# Shaping a minibinder against ribonuclease VapC

Let's begin with the surface our binder covers on ribonuclease VapC. It is mostly helical, with aromatic and aliphatic side chains lying among polar and charged ones.

Here is the target: MTECPMYLLDTNVISELRKQEKANLGVQQFFQNVIEQNSRIYISAVTIGELRRGVDLIRYRGDQPQAELLETWLQTILNHYADQILDFTATEAQVWGRLRVPVANNAIDKQIAATALTYGLTLVTRNIKDFAGTGVPLLNPFEKFSKGN

And here is our starting minibinder, 93 residues long: MVSKRLLRRFIFAVTDPEIFNRFVKVVIRKSGIKNESLAKFFIFLAMLDFIEDDDDDDDFDDDDLDDDELEEVFEFFADKIKKSYRFYSGKSQ

Folding the sequences together gives this model.
């Protein structure tokens, strides 16, 4: 069957998954379902930009040994996880422009949503209200994961 | 067991695609994760958790890891990933 969802994870979901037993219970249940269903998960190139910002902020604050480890970690992702990182091209940019009418706010989040729409993915995010009326398939595991969807 | 110094050197060693691919195979074998992309996702979370669990008890080490040291570190991370995977895959309470 080809009905198993494919997911695009935003940064907040990824950060929450690191917390394991301390993570939001809905996020835990979401990831449990991913494992049980062998669902495909993706991240956006925009998320890589947020990770780059995090590394460079630590370097700016002067923690060079930590920044070097995190730099290497980010390079390992880029080198070995490329197939799960989705591009933001002119195609996504056109969708992104449409999503910002009439309200231009949350531009970074809407770039990620545009990627999900382009690739036919469900966007997994806590920011579901910012996407109301956009038509992007959404899942907010932080609030509503009791139905497995 | 495995020193923090060795673990730090391992972070740099896995930039080599052949070492990384060997590591992925060990993780899949030991943890039971069959989806390669999911295994890589767990690997990146485990590496990040080690890096951010910053411990000041080791100095920087510029020595290369030999095959025995690599296999020890492979097993160390694979055990942590196995525990994490079992937590998420077995969580029913």

Every structure and binding outcome here is a computer prediction, not a measurement.

The binder's third helix covers the target's Phe31, Trp73 and Tyr81 and forms salt bridges to its Arg18, while the other helices add contacts around it. Each variant is made from, and compared with, the best design so far, which we call the parent.

## T15M and K40N

We start with T15M and K40N, and the predicted effect is strongly negative. In helix 1, Thr15 only grazes the target, whereas methionine rests on target Thr72. In helix 3, Asn40 still touches target Tyr81 but loses lysine's hydrogen bond to the backbone of target His80. That bond may matter, though we cannot separate the two mutations.

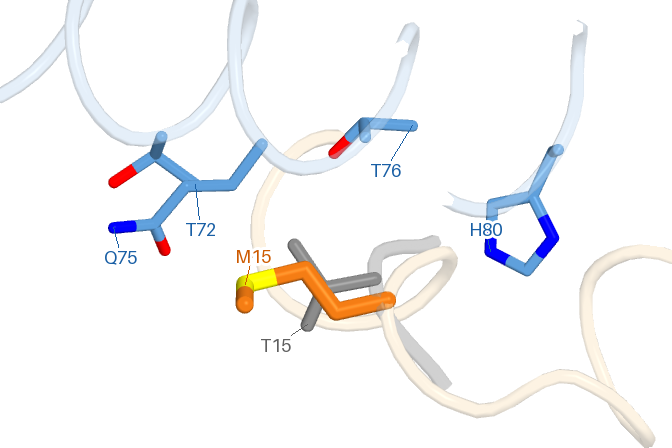
T15M beside target Thr72, Gln75, Thr76 and His80, with the old side chain gray, the new one orange and target residues blue. These views use one predicted model apiece and draw its polar contacts as dashes; the text follows the consensus of the predictions, so the two can differ.

## V14I, D49M and Y85R

Together, V14I, D49M and Y85R have a negative predicted effect. Ile14 adds contact with target Thr76, and Arg85 lies against target Ile35 as the tyrosine does. Met49 touches target Arg18 and Gln20 but, being uncharged, cannot keep aspartate's salt bridge to Arg18, which is a plausible cost.

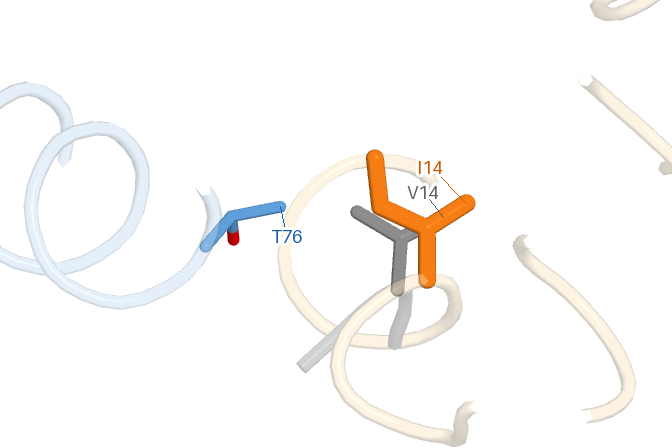
V14I next to target Thr76.

## F44I and K91L

With F44I and K91L, the prediction is neutral, so the parent stays. In helix 3, Ile44 keeps target Ile77 and Tyr81 and trades packing against Thr76 for Trp73. Near the binder's tail, Leu91 replaces a backbone hydrogen bond to target Gln32 with packing against Gln28 and Gln32. Position 44 apparently can manage without a ring.

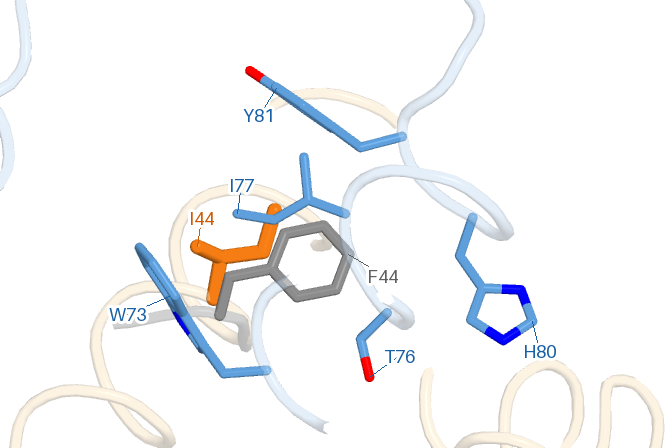
F44I among target Trp73, Thr76, Ile77, His80 and Tyr81.

## F87Q and K91L

Pair K91L with F87Q, and the predicted effect is negative. Phe87, in helix 4, spreads across target Gln20, Glu21 and Gln28, while glutamine merely brushes Glu21. Leu91 now finds no lasting partner. Since K91L also appears in the neutral variant, suspicion falls on the missing ring.

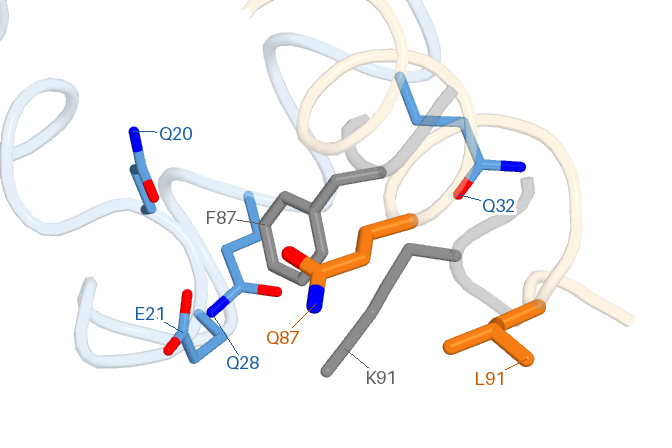
F87Q and K91L with target Gln20, Glu21, Gln28 and Gln32.

## F20Q, F60Y and Y88Q

For F20Q, F60Y and Y88Q, we get a strongly negative prediction. In the parent, binder Phe20 covers target Thr76 and His80, Phe60 meets target Pro65, and Tyr88 nestles among target Leu17, Gln20, Gln28, Phe31 and Ile35. The variant cannot be placed reliably, so its contacts are unknown. Removing two aromatic rings may cost too much buried surface.

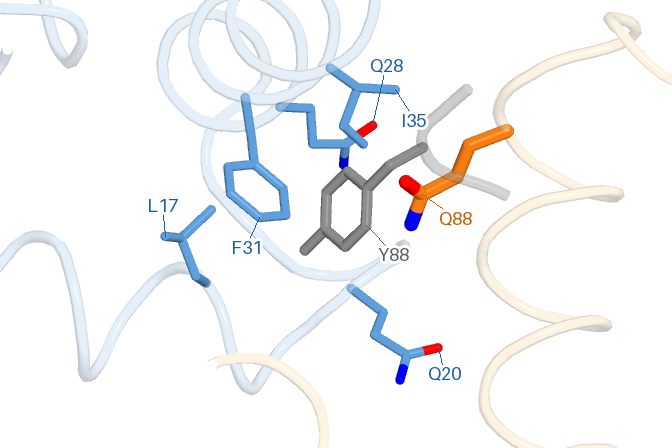
Y88Q, overlaid on the parent's pose, with target Leu17, Gln20, Gln28, Phe31 and Ile35.

## F20S and I51Y

The predicted effect of F20S with I51Y is negative. Ser20, in helix 2, keeps target His80 but loses Thr76. In helix 3, Tyr51 reaches target Val55 and hydrogen-bonds to the backbone of the target's own Leu51, giving up Leu69 and a backbone hydrogen bond to Gln66. The new contacts seem not to repay the losses.

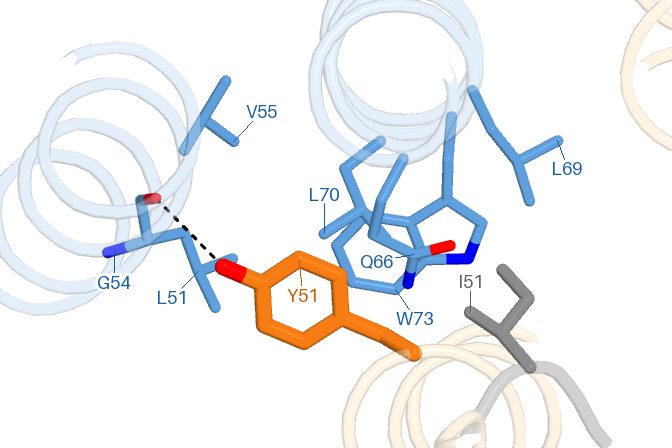
Binder I51Y amid target Leu51, Val55, Gln66, Leu69, Leu70 and Trp73.

## K40E, F42E and F87R

K40E, F42E and F87R come out strongly negative in the prediction. Glu40 loses the hydrogen bond to target His80. Glu42 loses target Ile35 and sets a charge against the target's nonpolar Phe31, which is usually costly. Arg87 gains a salt bridge to target Glu21 but leaves Gln20 and Gln28. Any of the three could contribute.

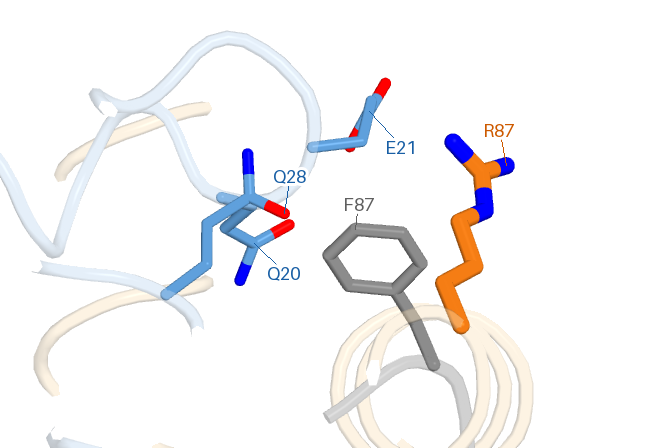
F87R facing target Gln20, Glu21 and Gln28.

## I51L and F87E

Now take I51L and F87E, whose predicted effect is also strongly negative. The binder's Leu51 keeps all of isoleucine's partners. Glu87, however, gives up the ring's packing and brings a negative charge close to target Glu21. Lost packing plus repulsion is the likelier explanation.

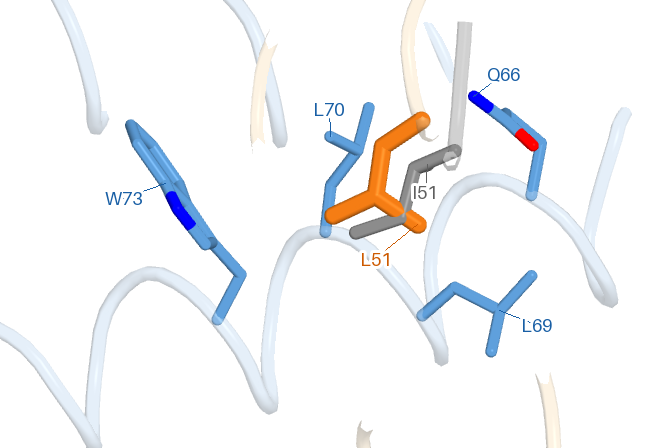
I51L against target Gln66, Leu69, Leu70 and Trp73.

## F44L and S89A

F44L with S89A gives a negative prediction. Leu44 shifts its packing from target Thr76 to Trp73, and binder Phe41 loses target Tyr81. Position 89 hardly reaches the target as either residue. Isoleucine at 44 makes the same shift in a neutral variant, so the contacts offer no clear explanation.

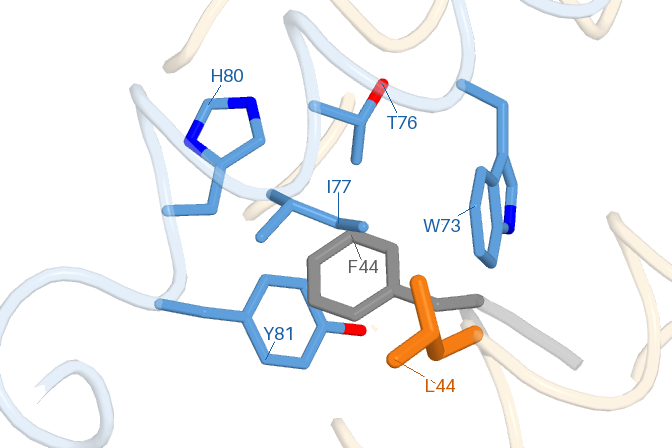
F44L with target Trp73, Thr76, Ile77, His80 and Tyr81.

## F12G, L48W and Y88H

Combining F12G, L48W and Y88H has a large negative predicted effect. Trp48 leaves target Arg18 for a broad hydrophobic patch around Trp73. Meanwhile, Gly12 lets go of target Glu68, Leu69 and Thr72, and His88 loses tyrosine's whole network, only skimming target Gln32. Those losses may mask anything the tryptophan offers.

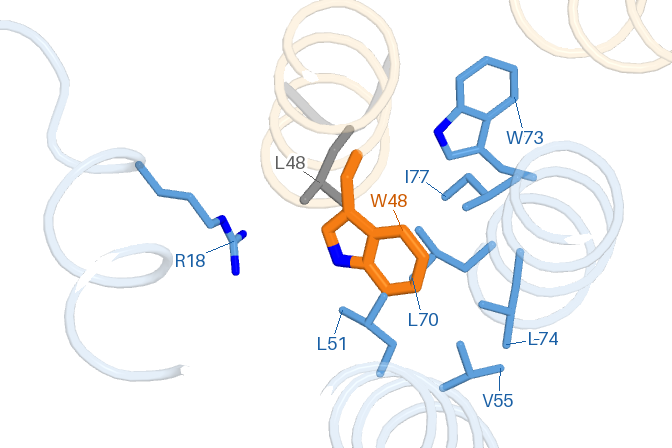
L48W with target Arg18, Leu51, Val55, Leu70, Trp73, Leu74 and Ile77.

## T15V, F42I and L45M

T15V, F42I and L45M leave the prediction essentially unchanged, and we keep the parent. Val15 gains a backbone hydrogen bond to target His80, Ile42 holds target Phe31 but loses Ile35, and Met45 lies against target Arg18 as leucine does. These positions seem to accept other nonpolar side chains.

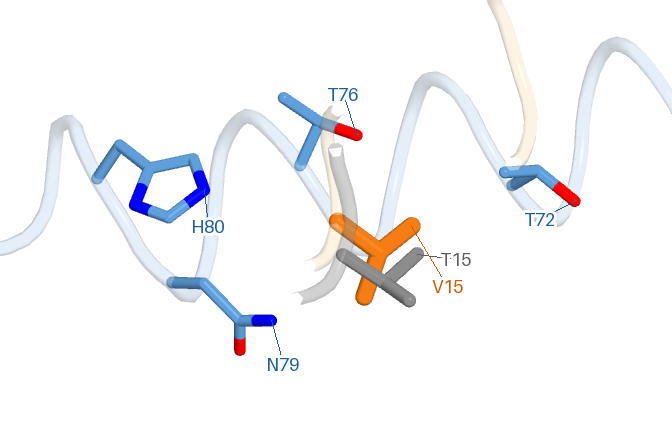
T15V near target Thr72, Thr76, Asn79 and His80.

## F12Y and L48I

For F12Y and L48I, the predicted effect is negative. Tyr12 keeps target Leu69 and Thr72 but loses Glu68, while Ile48 retains target Arg18 and Trp73. The contacts explain little. Isoleucine branches close to the backbone and may suit helix 3 less well, but that is conjecture.

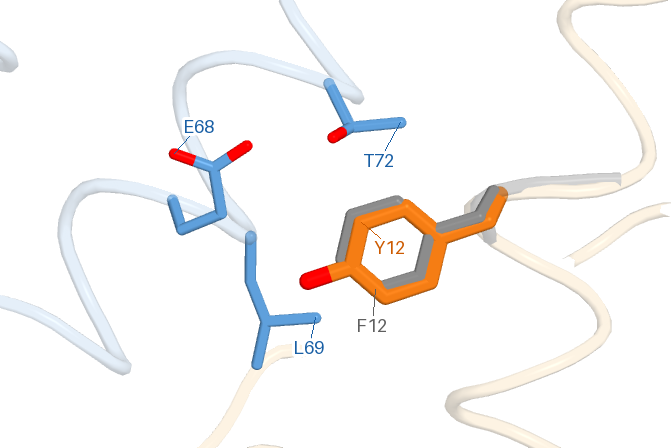
F12Y beside target Glu68, Leu69 and Thr72.

## D57N and Y88F

With D57N and Y88F, the predicted effect is positive, and this variant becomes the parent. The binder's loop residue Asp57 has no stable partner, whereas asparagine touches target Pro65 and Leu69 and hydrogen-bonds to Gln66. Phe88 gives up tyrosine's hydrogen bonds and its contact with target Ile35, yet stays against Leu17, Gln20, Gln28 and Phe31. The ring seems to matter more than the hydroxyl, though either mutation could supply the gain.

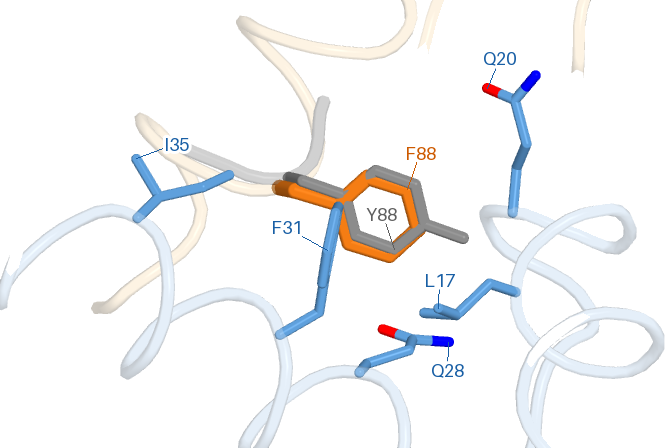
Y88F among target Leu17, Gln20, Gln28, Phe31 and Ile35.

## F12Y, V14A and F44L

Adding F12Y, V14A and F44L gives a positive prediction, and all three are carried forward. Tyr12 again loses target Glu68. Ala14 makes a backbone hydrogen bond to target His80, which this parent's valine only grazes. Leu44 keeps phenylalanine's partners, this time including target Thr76.

Notice that F12Y and F44L each appear earlier in a negative variant. The difference could come from V14A, the new parent or the absence of their earlier companions.

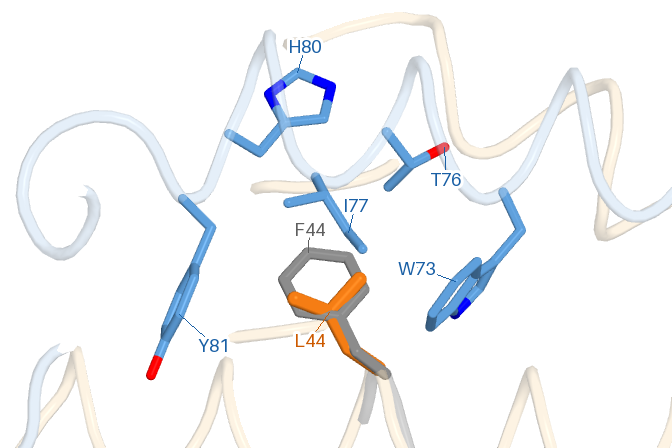
F44L surrounded by target Trp73, Thr76, Ile77, His80 and Tyr81.

## T15V and F87H

The predicted effect of T15V with F87H is neutral, so neither is kept. Val15 preserves this parent's backbone hydrogen bond to target His80. His87 still lies against target Gln20 and Glu21, and hydrogen-bonds to Gln28 and the Glu21 backbone. A polar ring can apparently stand in for phenylalanine here.

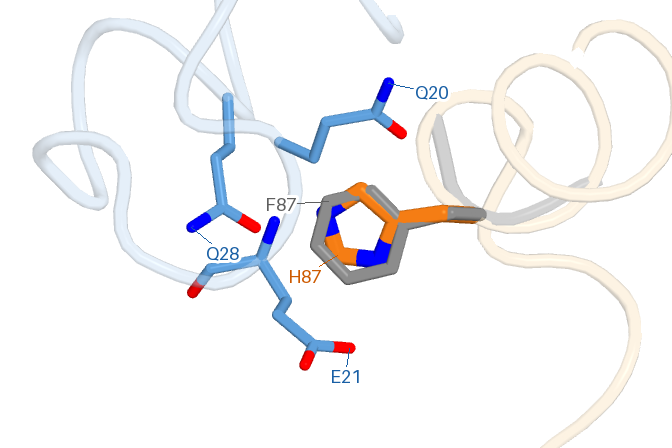
F87H with target Gln20, Glu21 and Gln28.

## What VapC wants from a binder

Our best design carries F12Y, V14A, F44L, D57N and Y88F. Relative to the start, their predicted effect is strongly positive, and the interface is modelled with confidence.

Its sequence is: MVSKRLLRRFIYAATDPEIFNRFVKVVIRKSGIKNESLAKFFILLAMLDFIEDDDDNDDFDDDDLDDDELEEVFEFFADKIKKSYRFFSGKSQ

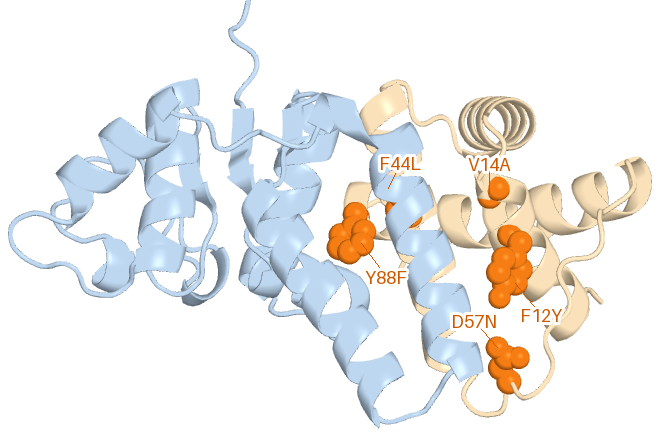
The whole final complex, with the target pale blue, the binder pale orange and the side chains changed from the start as orange spheres.

So what do the predictions favor? Because mutations always come in groups here, these lessons are inferences. Helix 3 carries the interface with a nonpolar face: binder Phe41, Phe42, Leu44, Leu48 and Ile51 cover the target from Phe31 to Trp73 and Tyr81. Position 44 can be aliphatic or aromatic, depending on context. Alongside, the predictions favor keeping Lys40 for the target's His80 backbone, and acidic residues at 49 and 52 for its Arg18.

In helix 4 they favor rings, with phenylalanine or histidine at 87 and phenylalanine or tyrosine at 88. Elsewhere, the best binder has aromatics at 12 and 20, a small alanine at 14 and an uncharged asparagine at 57.

They disfavor variants that strip the rings from 12, 20 or 87, put glutamine or histidine at 88, or set an acid against the target's Phe31 or beside its Glu21.